Student: The target is thiol peroxidase, an enzyme that reduces peroxides.

Its sequence is: MAEITFKGNPTQTSGELPETGTTPPAFTLAGTDLGEVTENDFEGQTIVLNIFPSVDTGVCAASVRKFNEEAAGLENVSVVCVSNDLPFALGRFCGAEGIDNVVTASGFRSTFGDDYGVRITDGPMEGLLARSVVVISPRGEVVHTQLVPEIGEEPDYDSAMAAARS

The starting minibinder, 77 residues long, is: GNALFDYYLDQLARFFPRFDRRRLRRSLREQFVDPDRLRFFPREWLRRQFRDIARYFADQHGVDVMLDEQSAALARY

Structure prediction before any mutation:
């Protein structure tokens, strides 16, 4: 379990992020077409998991736009934006925002939140995913993690992208 | 189980009278890993998710069923 804050108020996660140097849990997420999105879709690539509570918050939308912009300049890197939003909300968001350089995926019908230790377990955001970043190398190892201490703050984009380029 | 889920299905059936309620109910239940987990999610977040489902169906069928999003029956839950 880890403690984070929402608007400065303490809230808890279901566990801890995978450690750097380890093989992270496999994932099976739902894409906007209700099809599966798995780590095998990105075999041989760097995966940047941009994890957040919901696309319906301003910081989450900003993070998706920022990673979408950053991903446009990189080869062999895939950004996968993960929340427990249903695929229909993700589809609306991507269409409205012109998001075409990142994958958006739902953890709603999966165990992703518990497997990555980022499911919020109490407070007004219970059930949603804590803001975090996980970078997975082409060889399938975790090379960077960040659990953002305050849900309302943006992740460290520079650190995530530096890890993705290495 | 989930009263908000059942309410949503009933509202969709009202807007699309030729809609097969049992097929839709079955299809939506099959999309959820654990339907009882819906009760643990924030109520406003869940209401927005169902609103986007309704918008998706309206777009797919060319029906402008959600013109008044503020007064939509889904917003009452």

Where does it sit?

Tutor: Mostly on target loops, including Asp85, Leu86, Phe108 and Leu128, and on a helix bearing Phe88 and Arg92. All structures and binding outcomes here are computed rather than measured.

Student: What happens when the binder takes p.Phe32Tyr, p.Phe40His and p.Asp52Phe together?

Tutor: That variant scores far below the start. Originally, binder Phe32 rests on target Phe108, binder Phe40 grazes target Glu126, and binder Asp52 forms a salt bridge with target Arg92. The variant has no reliable modelled pose, and the edits' effects cannot be separated.

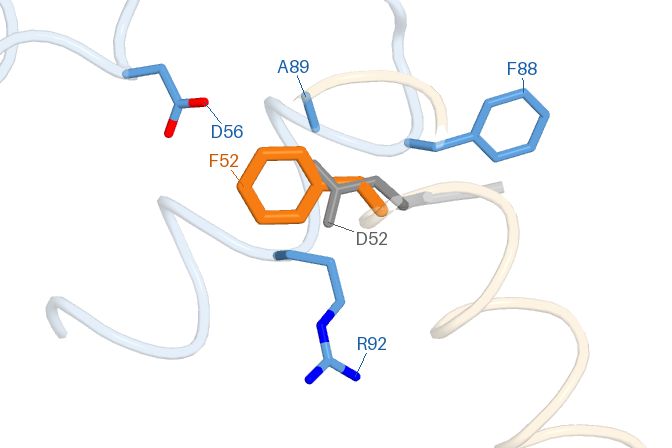
Edit p.Asp52Phe, old side chain gray and new orange, with target Asp56, Phe88, Ala89 and Arg92 in blue. Here and below, any dashes link polar atoms that lie close in one sampled model; a bond that most other predictions lack is treated as absent in the text.

Student: And p.Phe41Asp?

Tutor: It is predicted to impair binding greatly. From a binder loop, Phe41 lies against target Phe108, Gly127 and Leu128. The new pose is uncertain, but a carboxylate probably pays heavily for shedding water on this nonpolar patch.

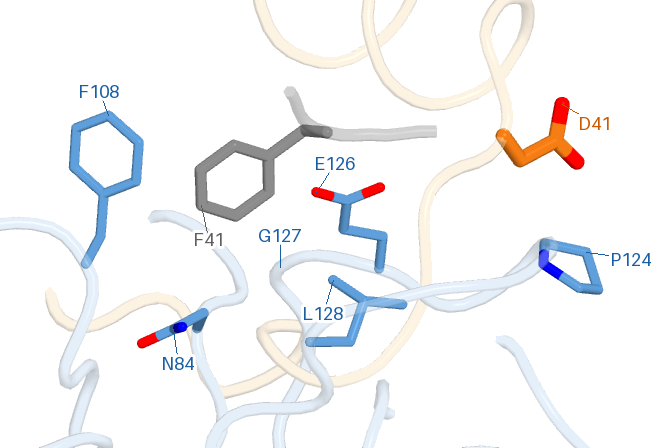
Edit p.Phe41Asp overlaid on the earlier pose, with target Phe108, Gly127 and Leu128.

Student: What about p.Leu38Ala?

Tutor: It scores below the start. Leu38, in the binder's third helix, touches target Phe108. Alanine may be too short to reach that ring, though no dependable pose confirms this.

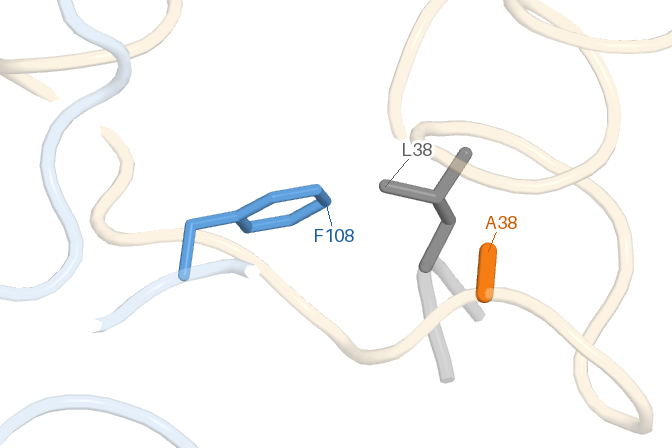
Edit p.Leu38Ala overlaid on the earlier pose, with target Phe108.

Student: How does p.Phe40Lys fare?

Tutor: It scores about level with the start and is not kept. Either side chain only brushes target Glu126 from the third helix, so the opposite charges yield no salt bridge. The backbone of binder Glu30 gains a hydrogen bond to target Arg109, without evident benefit.

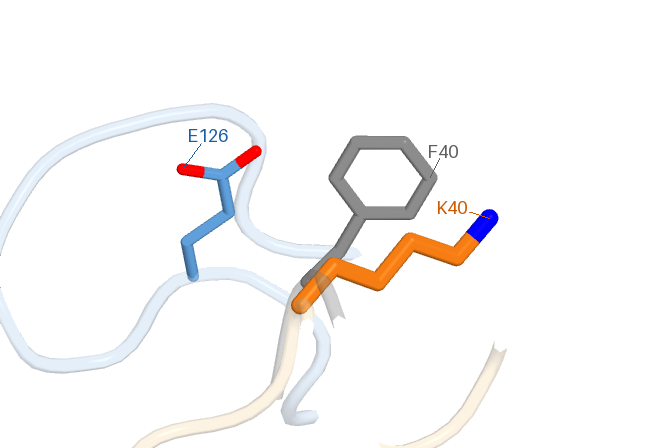
Edit p.Phe40Lys with target Glu126.

Student: What does p.Ser27Phe do?

Tutor: It is predicted to improve binding greatly, giving the best design so far. Neither residue at this second-helix position contacts the target steadily here. Elsewhere, binder Gln31 now meets target Phe88, binder Arg37 hydrogen-bonds to the backbone of target Phe108, and the backbone of binder Glu30 bonds to target Arg109. Phenylalanine may help indirectly, by settling this part of the binder. The edit is carried forward.

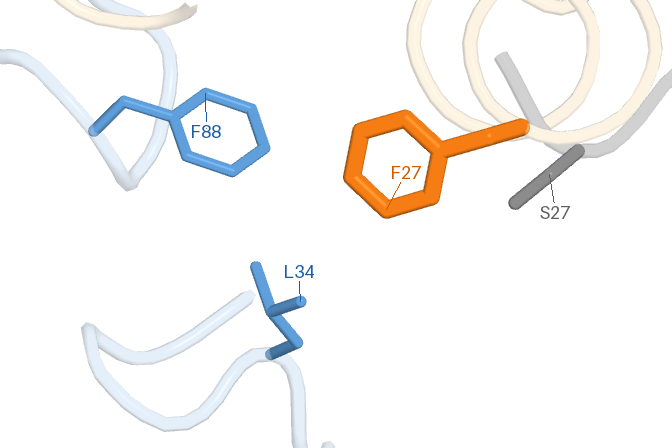
Edit p.Ser27Phe with target Leu34 and Phe88.

Student: On that background, what about p.Met66Asp?

Tutor: The calculation strongly disfavors it. Met66 sits in a binder loop without lasting target contact, and the variant cannot be placed reliably, so contacts do not explain the loss.

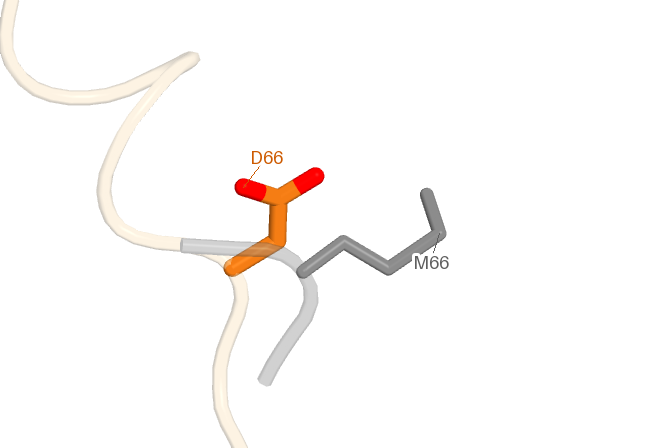
Edit p.Met66Asp overlaid on the earlier pose, with no target residue close enough to draw.

Student: And p.Glu30Trp, p.Phe32Glu and p.Arg55Val together?

Tutor: They score far below the best design so far. Binder Trp30 leans on target Arg109, replacing the backbone hydrogen bond. Binder Phe32 rests on target Leu86 beforehand, whereas its replacement only skims target Arg109 and Thr111. Binder position 55 has no steady contact either way. Binder Arg37 also loses its hold on target Phe108, and binder Arg48 its salt bridge with target Asp56. The disturbance spreads, but no single edit can be blamed.

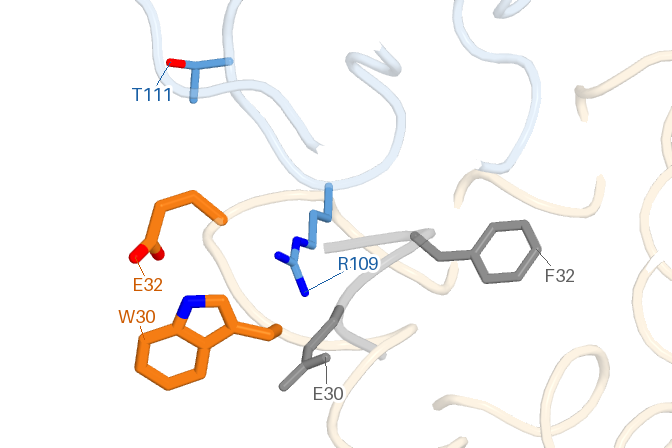
Edits p.Phe32Glu and p.Glu30Trp, the old binder overlaid on the new pose, with target Arg109 and Thr111.

Student: What comes of p.Gln70Phe?

Tutor: It is predicted to impair binding severely. Gln70, in the binder's fifth helix, has no persistent target partner, and the variant's pose is unresolved. The contacts offer no explanation.

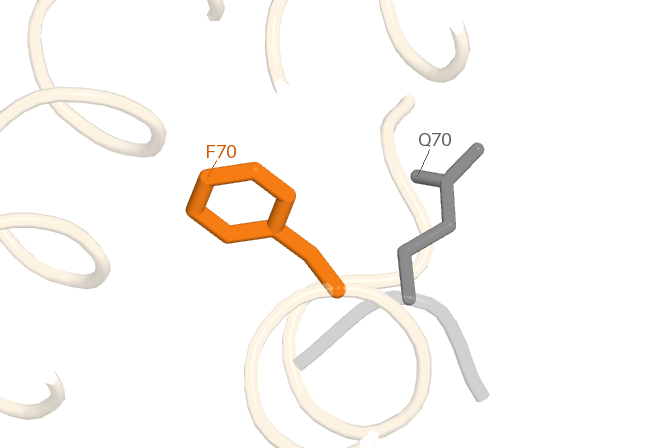
Edit p.Gln70Phe overlaid on the earlier pose, with no target residue within drawing range.

Student: How about p.Arg48Tyr?

Tutor: It is heavily disfavored by the calculation. Arg48, in the binder's fourth helix, lies against target Asp56 and pairs with its charge. Neutral tyrosine cannot keep that salt bridge, a plausible reason why no convincing pose emerges.

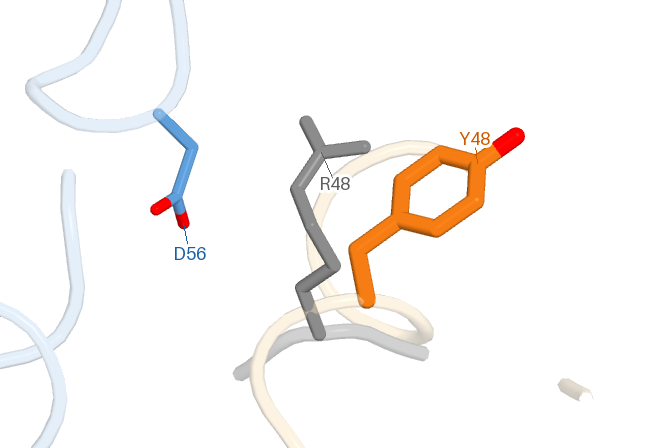
Edit p.Arg48Tyr with target Asp56.

Student: And p.Phe41Trp?

Tutor: It scores far below the best design so far. The fit of binder Phe41 against target Phe108, Gly127 and Leu128 gives way to an uncertain pose. Tryptophan is aromatic too, so this patch seems to select for size and shape as well as nonpolar character.

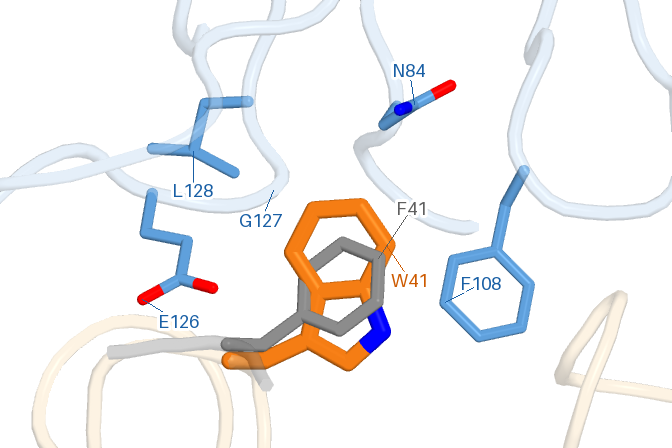
Edit p.Phe41Trp overlaid on the earlier pose, with target Phe108, Gly127 and Leu128.

Student: What is the prediction for p.Asp52Met?

Tutor: It is predicted to impair binding sharply. Asp52, in the binder's fourth helix, touches target Phe88 and Ala89 and forms a salt bridge with target Arg92, though it also sits near the like charge of target Asp56. Methionine would remove both attraction and repulsion. No firm pose results, suggesting the attraction matters more.

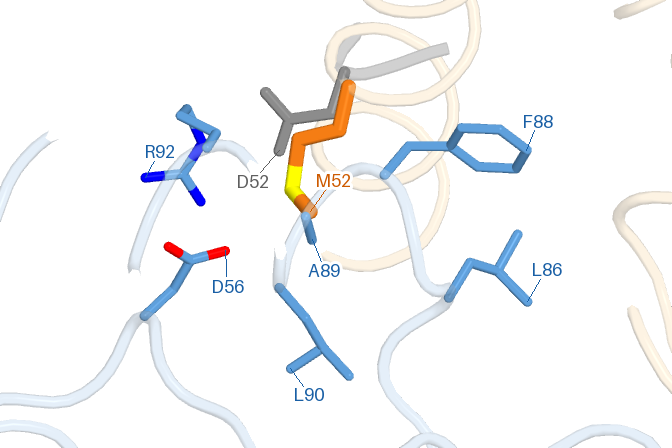
Edit p.Asp52Met overlaid on the earlier pose, with target Asp56, Phe88, Ala89 and Arg92.

Student: What about p.Trp45Tyr?

Tutor: The calculation strongly disfavors it. Trp45, also in the binder's fourth helix, spans target Asn84, Asp85, Phe108 and Leu128 and hydrogen-bonds to that aspartate. Tyrosine's placement is unclear, but its smaller ring probably cannot combine the same coverage with the same bond geometry.

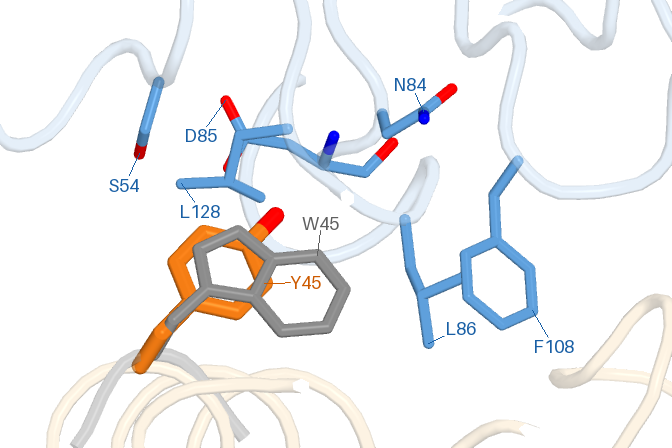
Edit p.Trp45Tyr overlaid on the earlier pose, with target Asn84, Asp85, Phe108 and Leu128.

Student: How does p.Arg37Phe do?

Tutor: It scores far below the best design so far. From the binder's third helix, Arg37 lies along target Phe108 and hydrogen-bonds to its backbone. A phenyl ring cannot donate that bond, which may be why the variant lacks a trustworthy pose.

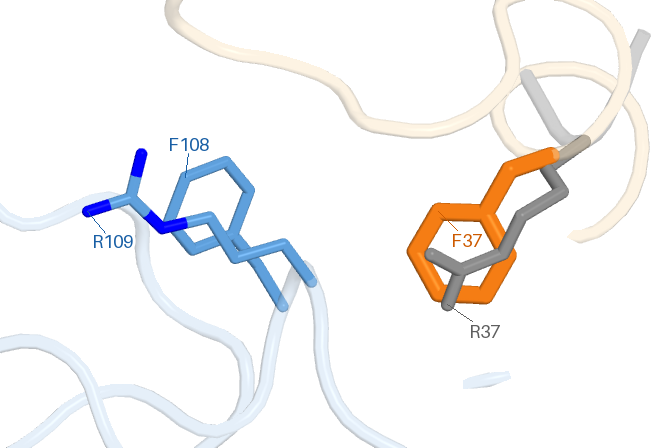
Edit p.Arg37Phe with target Phe108 and Arg109.

Student: And p.Gln49Lys?

Tutor: It is predicted to impair binding greatly. Gln49, in the binder's fourth helix, hydrogen-bonds to target Asp85 and the backbone of target Leu86. Lysine might seem a natural partner for aspartate, but it only donates hydrogen bonds, while an amide also accepts them. With the new pose uncertain, that explanation is an inference.

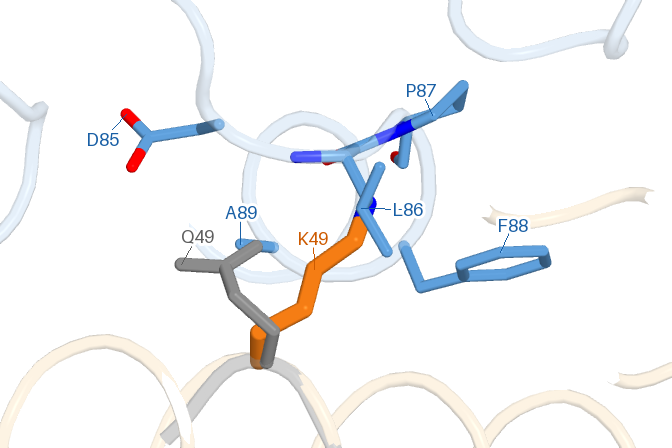
Edit p.Gln49Lys overlaid on the earlier pose, with target Asp85 and Leu86.

Student: What of p.Gln31Leu, p.Arg37Trp and p.Gln49Ile combined?

Tutor: They are heavily disfavored by the calculation. Beforehand, binder Gln31 touches target Phe88, while binder Arg37 and Gln49 make the hydrogen bonds just described. Disrupting those bonds could contribute, but the variant has no clear pose and no edit is isolated.

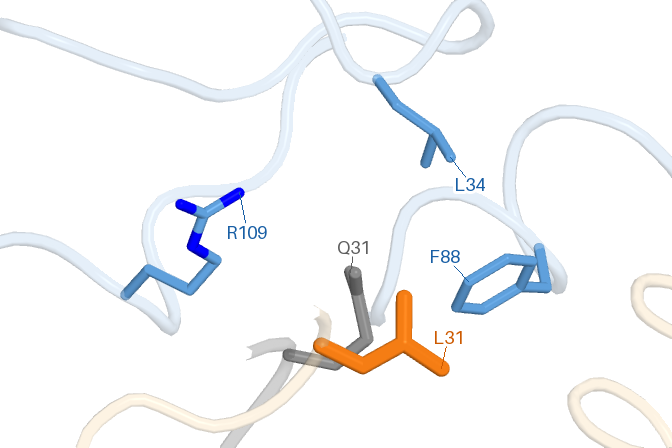
Edit p.Gln31Leu overlaid on the earlier pose, with target Leu34, Phe88 and Arg109.

Student: What happens with p.Phe41Lys?

Tutor: It scores far below the best design so far. The binder loses its ring against target Phe108, Gly127 and Leu128 and cannot be placed with confidence. Since either charge and a larger ring all fare badly, the patch appears to prefer a nonpolar group of phenylalanine's size.

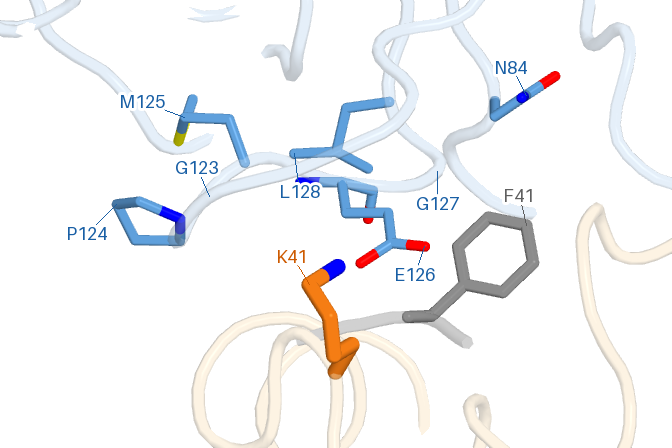
Edit p.Phe41Lys with target Glu126, Gly127 and Leu128.

Student: And p.Val33Gly, p.Phe40Tyr and p.Gln70Phe together?

Tutor: They are predicted to improve binding greatly, and all are carried forward. In a binder loop, Gly33 gives up valine's contact with target Arg109. Binder Tyr40 settles against target Glu126, which phenylalanine only grazes, and binder Arg55 gains contact with target Arg92. Binder Phe70 stays out of lasting contact with the target. Glycine may relax the loop, and tyrosine's hydroxyl may suit a polar neighbor, but neither is tested alone. Since p.Gln70Phe by itself is strongly disfavored, its effect seems to depend on context.

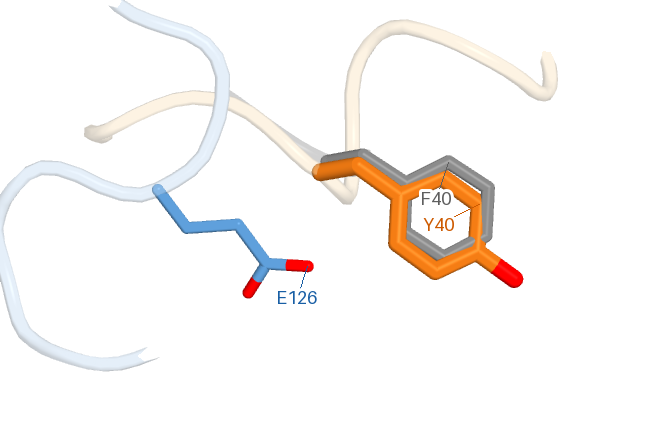
Edit p.Phe40Tyr with target Glu126.

Student: From there, what about p.Phe32Trp, p.Trp45Tyr and p.Arg48Ser?

Tutor: That variant scores far below the best design so far. Beforehand, binder Phe32 covers target Leu86 and Phe108, binder Trp45 bonds to target Asp85, and binder Arg48 pairs with target Asp56. No reliable pose remains. The earlier result for p.Trp45Tyr makes it a suspect, though the other edits may contribute.

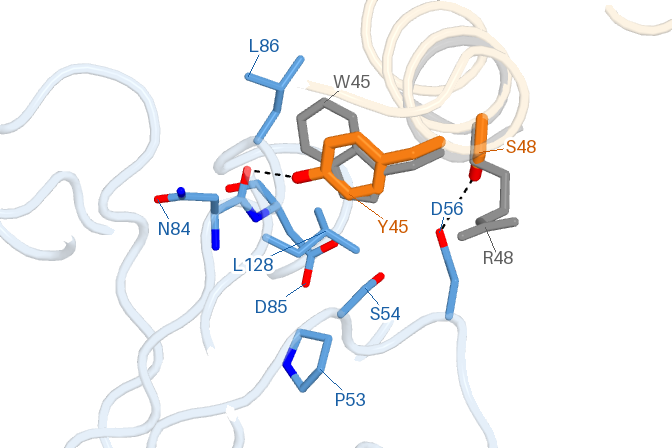
Edits p.Trp45Tyr and p.Arg48Ser with target Asp56, Asn84, Asp85 and Leu128.

Student: Which design is best overall?

Tutor: The one carrying p.Ser27Phe, p.Val33Gly, p.Phe40Tyr and p.Gln70Phe. It scores far above the start, with a confidently predicted interface.

Its sequence is: GNALFDYYLDQLARFFPRFDRRRLRRFLREQFGDPDRLRYFPREWLRRQFRDIARYFADQHGVDVMLDEFSAALARY

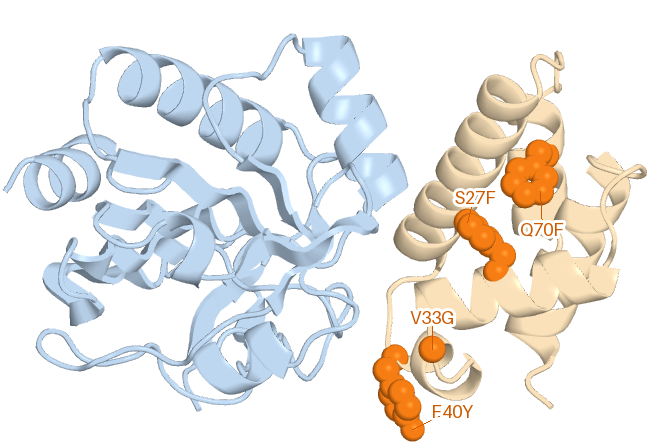
The whole final complex, target pale blue and binder pale orange, with side chains that differ from the start as orange spheres.

Student: So what does this target want from a binder?

Tutor: The predictions favor closely fitted nonpolar side chains around target Phe108, notably binder Phe41, Trp45 and Leu38, with Phe32 alongside. In the best design, binder Phe27, Gln31, Ile53 and Tyr56 also gather on target Phe88, and binder Tyr40 meets target Glu126.

They also favor specific polar partners: binder Trp45 and Gln49 for target Asp85, binder Arg37 for the backbone of target Phe108, positive binder Arg48 for target Asp56, and negative binder Asp52 for target Arg92.

On the binder, they disfavor charge or extra bulk at position 41, smaller side chains at 38 or 45, replacing the hydrogen-bonding groups at 37 or 49, and neutralizing 48 or 52. Even positions without steady target contact, such as 66, should not be assumed free to change.